Edits to a nanobody against a bacterial helix-hairpin-helix protein

The target was a bacterial helix-hairpin-helix DNA-binding motif class 1 domain-containing protein.

Target sequence, possibly a single domain: MQWIKHLFAAALLSVSLLAGAAEPTDAKINLNTATAAELTQLNGIGKAKAEAIVLFRKQQGGFKSVDELTQIKGIGAAIVDKNRARLTLE

Starting nanobody, numbered sequentially rather than by an antibody scheme: QLQLVESGGGLVQAGGSMRLSCAASRNIENIFMGWHRQAPGKQRELVAKIFQRYIRYADSVKGRFTISRDNTKNTVYLQMNSLKVEDTAVYYCAAYVLPDEKDYWGQGTQVTVSS

A model of the two together, with the target as the first chain:
Amino acid sequence: MQWIKHLFAAALLSVSLLAGAAEPTDAKINLNTATAAELTQLNGIGKAKAEAIVLFRKQQGGFKSVDELTQIKGIGAAIVDKNRARLTLE
Amino acid sequence: QLQLVESGGGLVQAGGSMRLSCAASRNIENIFMGWHRQAPGKQRELVAKIFQRYIRYADSVKGRFTISRDNTKNTVYLQMNSLKVEDTAVYYCAAYVLPDEKDYWGQGTQVTVSS
Repeated sequence: MQWIKHLFAAALLSVSLLAGAAEPTDAKINLNTATAAELTQLNGIGKAKAEAIVLFRKQQGGFKSVDELTQIKGIGAAIVDKNRARLTLE
Repeated sequence: QLQLVESGGGLVQAGGSMRLSCAASRNIENIFMGWHRQAPGKQRELVAKIFQRYIRYADSVKGRFTISRDNTKNTVYLQMNSLKVEDTAVYYCAAYVLPDEKDYWGQGTQVTVSS
């Protein structure tokens, strides 16, 4: 697992149970499976935007890139960029 | 509950224009809305759908039809230009909601294009 050596030598990332702690950065949110509640953990994403993400992916058959988030009102490139490291599609 | 009421249908000559309206009983800002149509003896097909910045059209209507919305009136529109006899159908307004809810449909409005 040499590509994860930059996870700050703290392999606590999978536990993500300690809310508010300085969690390791390997706790990703899957844009195609995450609940609306999980999506609200993203920067600049409240309940309304999280529900819009879930509805959009249902009607589109999933996200093909994280940049498609900009189709949702109030989500611009800056918000996408702030969250990119925390997002996965798979 | 969500109620959808279509209006604006009728008879029009080929090459003409018509605008359909779909009034919703509640705010539609966060609702995926669309138009479908069903010609006699055919399967119902998607015409256009709209959600916030996202818009999609069926290939058969691209460049001729325009979907739009007015959130202050809770209304979705379908502007139909350059109408063809093949556009003759009952047009249905639809609302697609979160996965745990049933989709909603209007009663339909007849569009008849004569040559």

All structures and binding outcomes were predicted by computation, and none was checked by experiment.

Variant 1 introduced p.Ile31Asp, p.Tyr54Phe, p.Arg56Lys and p.Tyr96Asn into the starting binder and was predicted to bind better. In CDR2, Tyr54 had rested against target Phe56, whereas Phe54, lacking the hydroxyl, also reached target Gln60 and Gln71. As before, CDR1 position 31 grazed target Leu55, CDR2 position 56 had no lasting contact, and CDR3 position 96 lay against target Gln59.

Elsewhere, binder Lys49 gained a hydrogen bond to target Gln60, and binder Arg53 gained one to the backbone of target Ile75. Target Lys58 gave up contacts with binder Val97 and Pro99 and packed against binder Glu101. No single edit could be credited, and all four were carried forward.

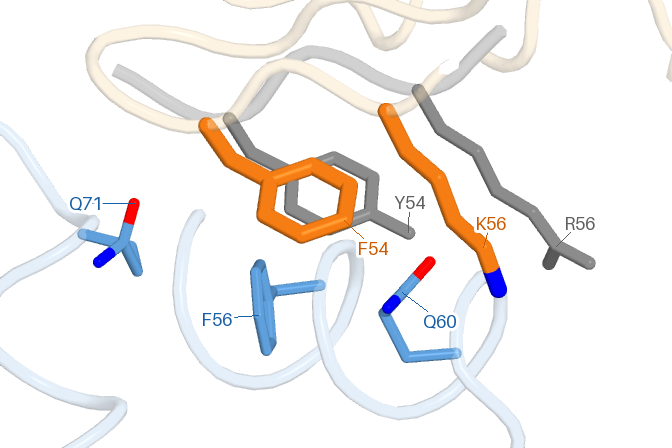
Edits p.Tyr54Phe and p.Arg56Lys with target Phe56, Gln60 and Gln71, showing old side chains in gray, new ones in orange and target residues in blue. Each close-up shows one of several predicted models, with close polar atoms joined by dashes; a bond that most other predictions lack is treated as absent in the text.

Variant 2, with p.Asp31Ser and p.Glu101Asp, ranked level with the best design so far. Ser31 lost a marginal contact with target Leu55, while the shorter Asp101 in CDR3 preserved both the packing and the salt bridge with target Lys58. Either acid seemed able to serve this lysine. Neither edit was kept.

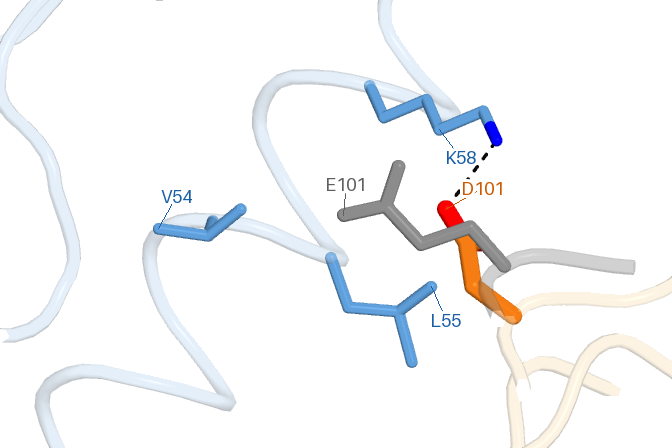
Edit p.Glu101Asp with target Val54, Leu55 and Lys58.

In variant 3, p.Phe51Met and p.Glu101Gly were expected to reduce affinity sharply. Phe51 in CDR2 had covered Ala52, Leu55 and Phe56, a hydrophobic patch on a target helix, and binder Glu101 had paired with target Lys58. The variant could not be placed reliably on the target and was dropped. Loss of the ring, the charge or both may have been responsible.

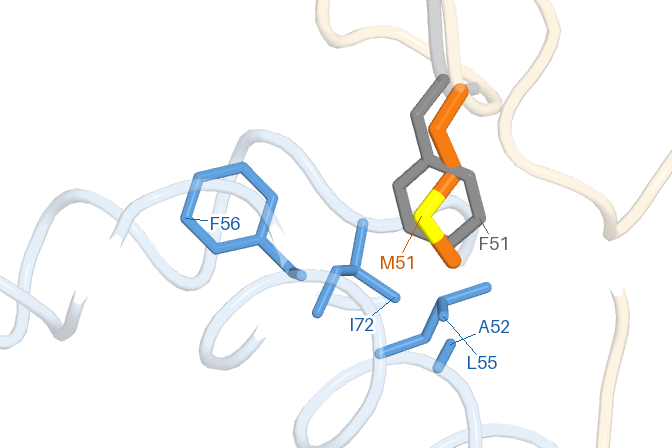
Edit p.Phe51Met with target Ala52, Leu55, Phe56 and Ile72.

Variant 4 carried p.Phe51Ile alone and ranked far worse. It yielded no trustworthy complex and was discarded. Hydrophobicity was evidently insufficient here, perhaps because a smaller, branched side chain could not cover target Ala52, Leu55 and Phe56 as the flat ring had.

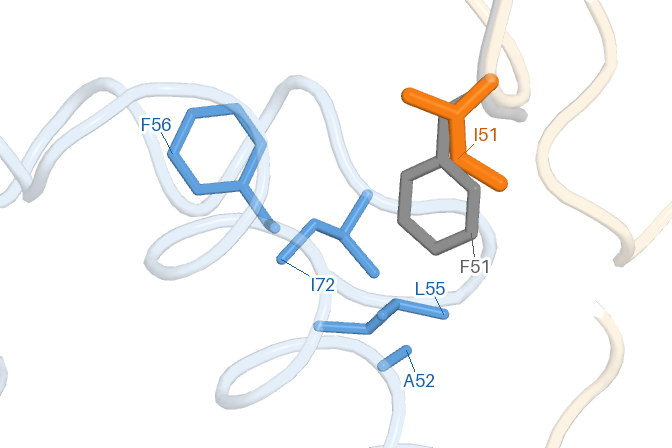
Edit p.Phe51Ile with target Ala52, Leu55, Phe56 and Ile72.

Variant 5 combined p.Asp31Ile, p.Phe32Ser, p.Arg53Gln and p.Asn96Gly and was predicted to bind far worse. Phe32 in CDR1 had lain against target Leu55, Phe56 and Gln59. Arg53 in CDR2 had formed hydrogen bonds with the target backbone at Thr70, Gln71 and Ile75, where a helix runs into a loop. Removing either large side chain could have been costly, but the binding mode was uncertain and the effects were inseparable. The edits were not kept.

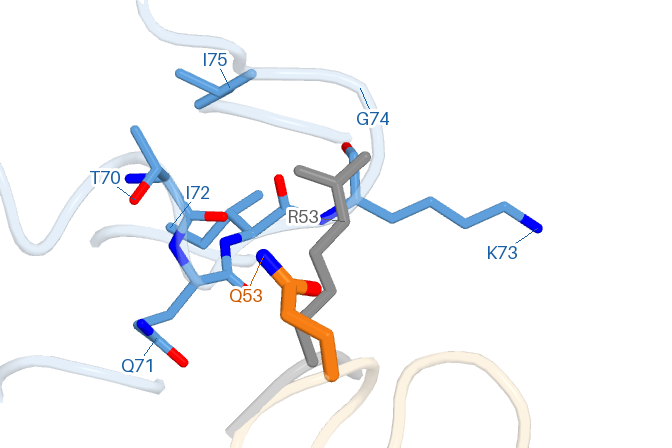
Edit p.Arg53Gln, overlaid on the earlier design's pose, with target Thr70 through Ile75.

The edits of variant 6, p.Arg53Gln, p.Ile55Thr, p.Asn96Tyr and p.Leu98Ala, were predicted to diminish binding greatly. Binder Ile55 had made no stable target contact, and Tyr96 restored a starting residue. The likelier causes were the missing arginine and the truncation of CDR3 Leu98, which had touched target Glu51 and Leu55. No dependable structure was available to confirm this, and the variant was set aside.

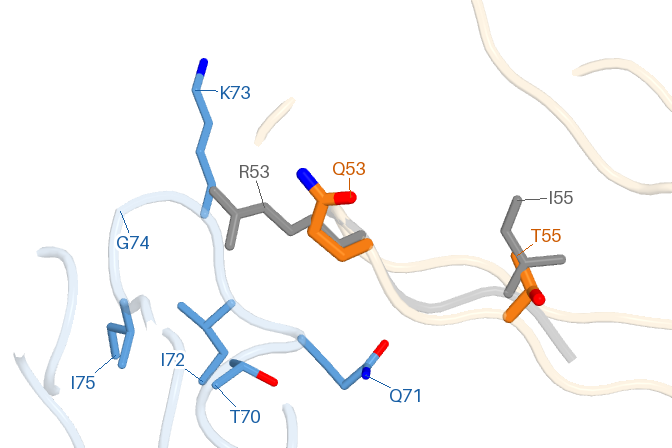
Edits p.Arg53Gln and p.Ile55Thr with target Thr70 through Ile75.

With p.Phe32Gly as its only edit, variant 7 ranked far worse. It had no reliable placement and was rejected. Glycine removed the ring that had met target Leu55, Phe56 and Gln59, and may also have loosened CDR1.

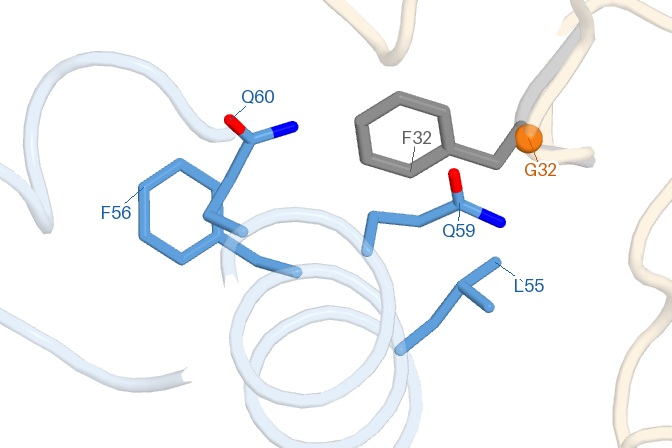
Edit p.Phe32Gly with target Leu55, Phe56, Gln59 and Gln60.

Variant 8 paired p.Phe32Val with p.Phe51Val and was predicted to bind much worse. The two rings had shared target Leu55 and Phe56, and valines were probably too short to cover that surface. No convincing complex emerged, and both phenylalanines were retained.

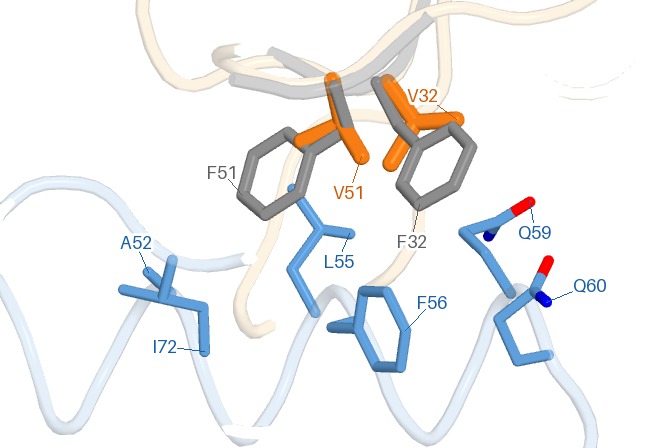
Edits p.Phe51Val and p.Phe32Val, overlaid on the earlier design's pose, with target Ala52, Leu55, Phe56 and Gln59.

Variant 9 brought together p.Phe32Tyr, p.Phe54Tyr, p.Asn96Phe and p.Leu98Phe and ranked worse. Binder Tyr32 and Tyr54 each formed a hydrogen bond to target Gln60, but position 32 lost its packing against target Phe56. Binder Phe96 stayed on target Gln59, while binder Phe98 kept target Glu51 and exchanged target Leu55 for Val54. The new hydrogen bonds may not have repaid the lost hydrophobic contacts. None of the edits was adopted.

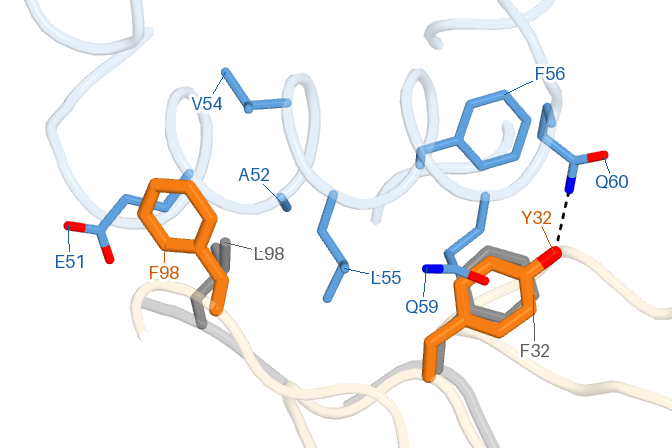
Edits p.Phe32Tyr and p.Leu98Phe with target Glu51, Val54, Leu55, Phe56, Gln59 and Gln60.

In variant 10, the single edit p.Leu98Tyr was predicted to boost binding greatly. Leucine had contacted target Glu51 and Leu55, and tyrosine held both while extending to target Val54. The ring presumably covered more of the helix, with a hydroxyl suited to the polar edge of the patch. Nearby, binder Asp100 gained a backbone hydrogen bond to target Lys58, and binder Glu101 stopped packing against that lysine but kept its salt bridge. This became the best design so far.

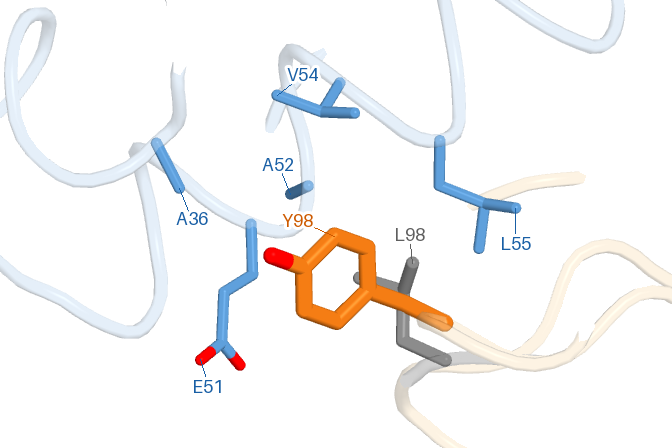
Edit p.Leu98Tyr with target Ala36, Glu51, Ala52, Val54 and Leu55.

Variant 11 contained p.Asp31Leu, p.Phe51Val, p.Gln52Asp and p.Glu101Ala, which together were expected to reduce affinity severely. Gln52 in CDR2 had leaned on Lys73 in the target loop and hydrogen-bonded to its backbone. The edits also removed the ring at binder position 51 and the acid that paired with target Lys58. The ring's loss might have sufficed, but the complex was too uncertain to interpret. The variant was discarded.

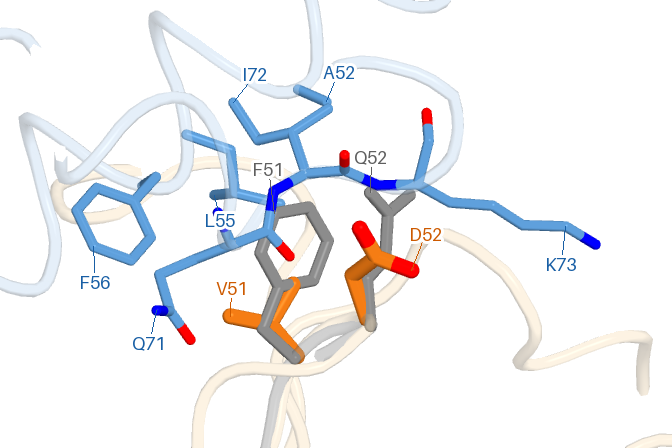
Edits p.Phe51Val and p.Gln52Asp, overlaid on the earlier design's pose, with target Ala52, Leu55, Phe56 and Lys73.

Variant 12, bearing p.Phe51Ala and p.Asn96Trp, ranked far worse. It gave no credible binding mode and was dropped. Alanine probably left the target's hydrophobic patch uncovered, while the effect of a bulky tryptophan beside target Gln59 could not be separated out.

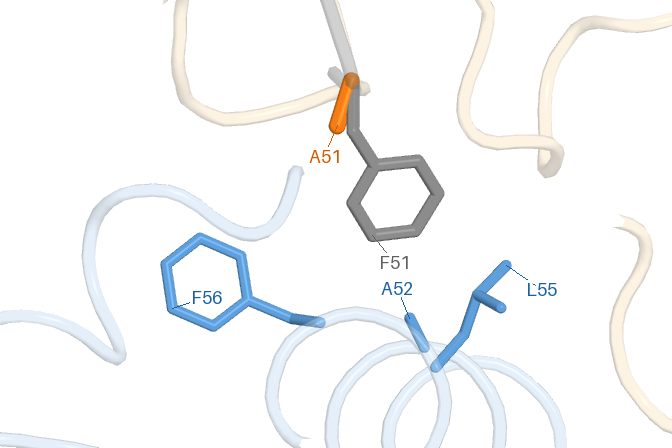
Edit p.Phe51Ala, overlaid on the earlier design's pose, with target Ala52, Leu55 and Phe56.

Variant 13 differed only by p.Phe51Tyr and was predicted to bind far worse. Tyrosine still met target Ala52, Leu55 and Phe56, and binder Gln52 gained packing against target Ile72, so the contacts did not explain the drop. One possibility was the cost of burying a hydroxyl in a nonpolar site without a hydrogen-bonding partner. The binder kept Phe51.

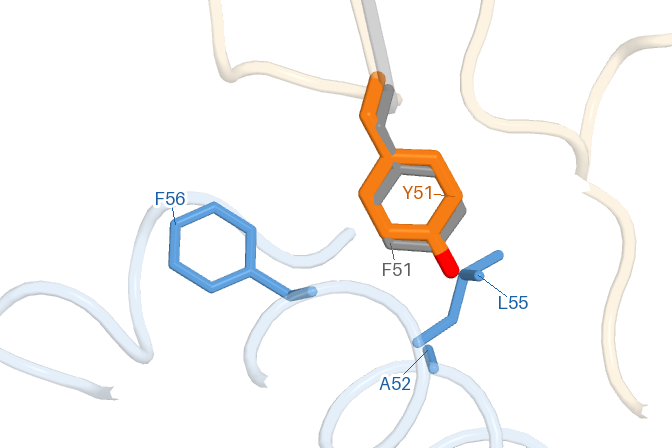
Edit p.Phe51Tyr with target Ala52, Leu55 and Phe56.

In variant 14, p.Asp100Glu and p.Asp103Thr were expected to enhance affinity. Both lay in CDR3. Position 100 went from a backbone hydrogen bond with target Lys58 to a glancing contact, and position 103 had no persistent target contact before or after. The contacts did not account for the gain, which may have reflected altered loop shape or charge. Both edits entered the best design so far.

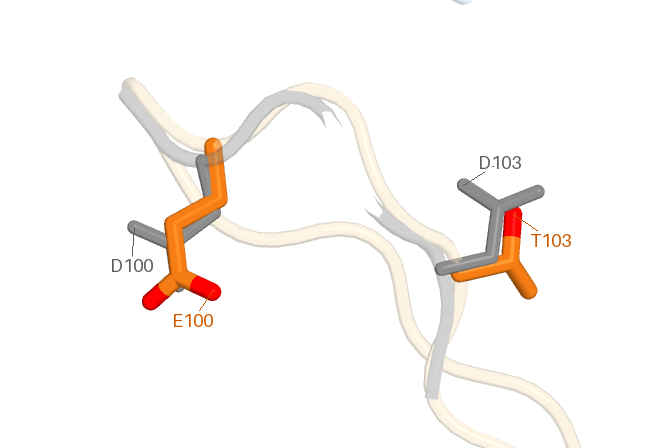
Edits p.Asp100Glu and p.Asp103Thr, with no target residue near enough to be drawn.

Variant 15 applied p.Phe54Tyr and p.Pro99Ala and left predicted binding essentially unchanged. Binder Tyr54 preserved the contacts with target Phe56, Gln60 and Gln71 and added a hydrogen bond to Gln60. Binder Ala99 lost proline's faint contact with target Lys58, and binder Tyr98 slipped off target Leu55. Small gains and losses may have cancelled, and the edits were not carried forward.

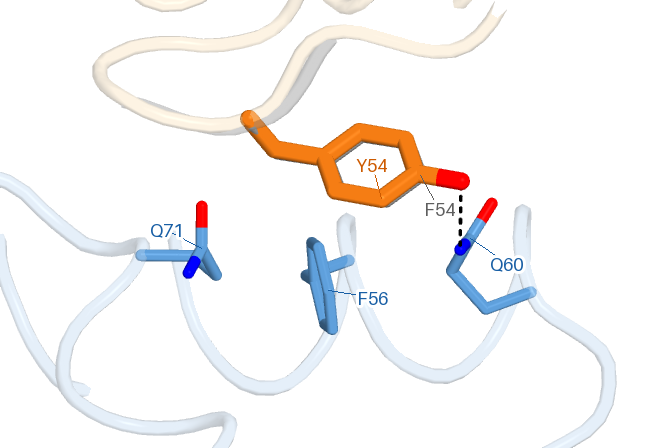
Edit p.Phe54Tyr with target Phe56, Gln60 and Gln71.

With p.Lys49Thr and p.Arg53Asp, variant 16 ranked far worse. In CDR2, Thr49 lost the hydrogen bond to target Gln60. Asp53 lost the bonds to the backbone of target Thr70, Gln71 and Ile75 and merely brushed target Lys73. Binder Glu29 also lost its salt bridge to that lysine, and binder Phe54 its backbone hydrogen bond to target Gln71. Carbonyls exposed at a helix end generally suit a long, positive donor, so a short acid was plausibly a poor match. The edits were not tested separately, and neither was kept.

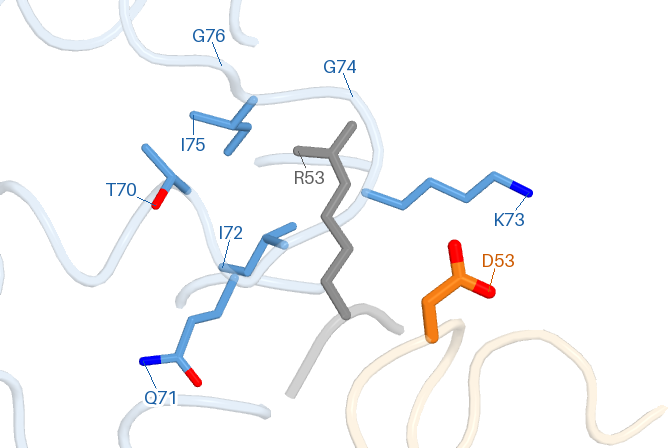
Edit p.Arg53Asp with target Thr70 through Gly76.

Variant 17 combined p.Gln52Asn, p.Phe54Ile, p.Asn96Phe and p.Pro99Ala and was predicted to bind much worse. Binder Gln52 had engaged target Ile72 and Lys73, and binder Phe54 had spanned target Phe56, Gln60 and Gln71. The two CDR3 edits had appeared in variants with milder outcomes, so suspicion fell on the shortened amide and the lost ring. The variant could not be positioned with confidence and was rejected.

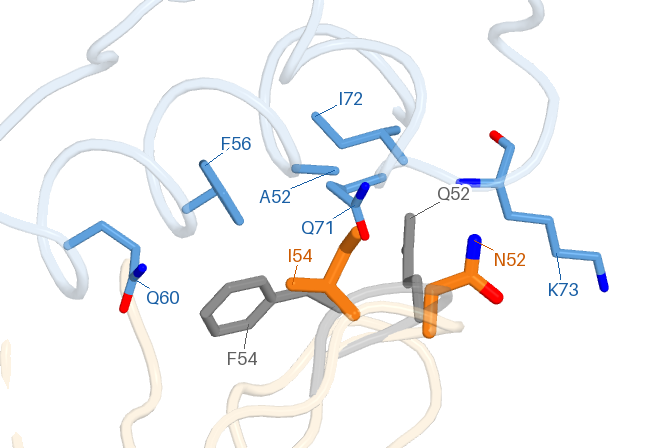
Edits p.Gln52Asn and p.Phe54Ile, overlaid on the earlier design's pose, with target Phe56, Gln60, Gln71, Ile72 and Lys73.

The best design overall was variant 14, which ranked far better than the start and had a confidently predicted interface. It carried p.Ile31Asp, p.Tyr54Phe, p.Arg56Lys, p.Tyr96Asn, p.Leu98Tyr, p.Asp100Glu and p.Asp103Thr.

Final sequence: QLQLVESGGGLVQAGGSMRLSCAASRNIENDFMGWHRQAPGKQRELVAKIFQRFIKYADSVKGRFTISRDNTKNTVYLQMNSLKVEDTAVYYCAANVYPEEKTYWGQGTQVTVSS

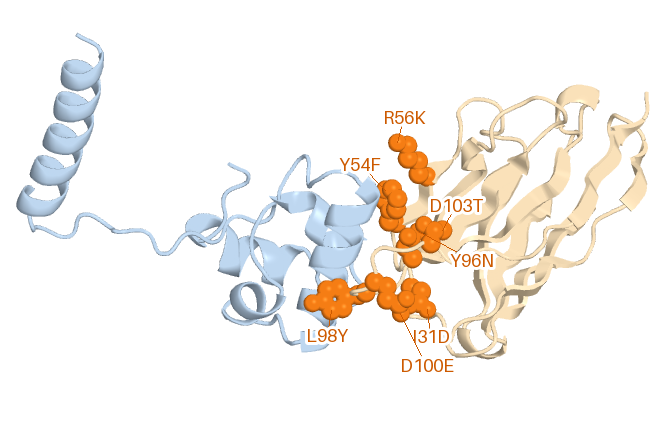
The final complex, with the target in pale blue, the binder in pale orange and side chains that differ from the start as orange spheres.

The predictions favored aromatic cover of the target helix around Leu55 and Phe56, supplied by binder Phe32, Phe51 and Tyr98, each supported by a single-edit variant. With less direct evidence, they favored binder Gln52 and Arg53 for hydrogen bonds to the target backbone from Thr70 to Ile75, and phenylalanine or tyrosine at binder position 54. At the rim, the preferred design paired binder Lys49 with target Gln60, binder Asn96 with target Gln59, and acids at binder positions 29 and 101 with target Lys73 and Lys58, respectively. The predictions disfavored small residues at binder position 32, combinations that removed binder Arg53, and every replacement tried for binder Phe51, even one that added only a hydroxyl.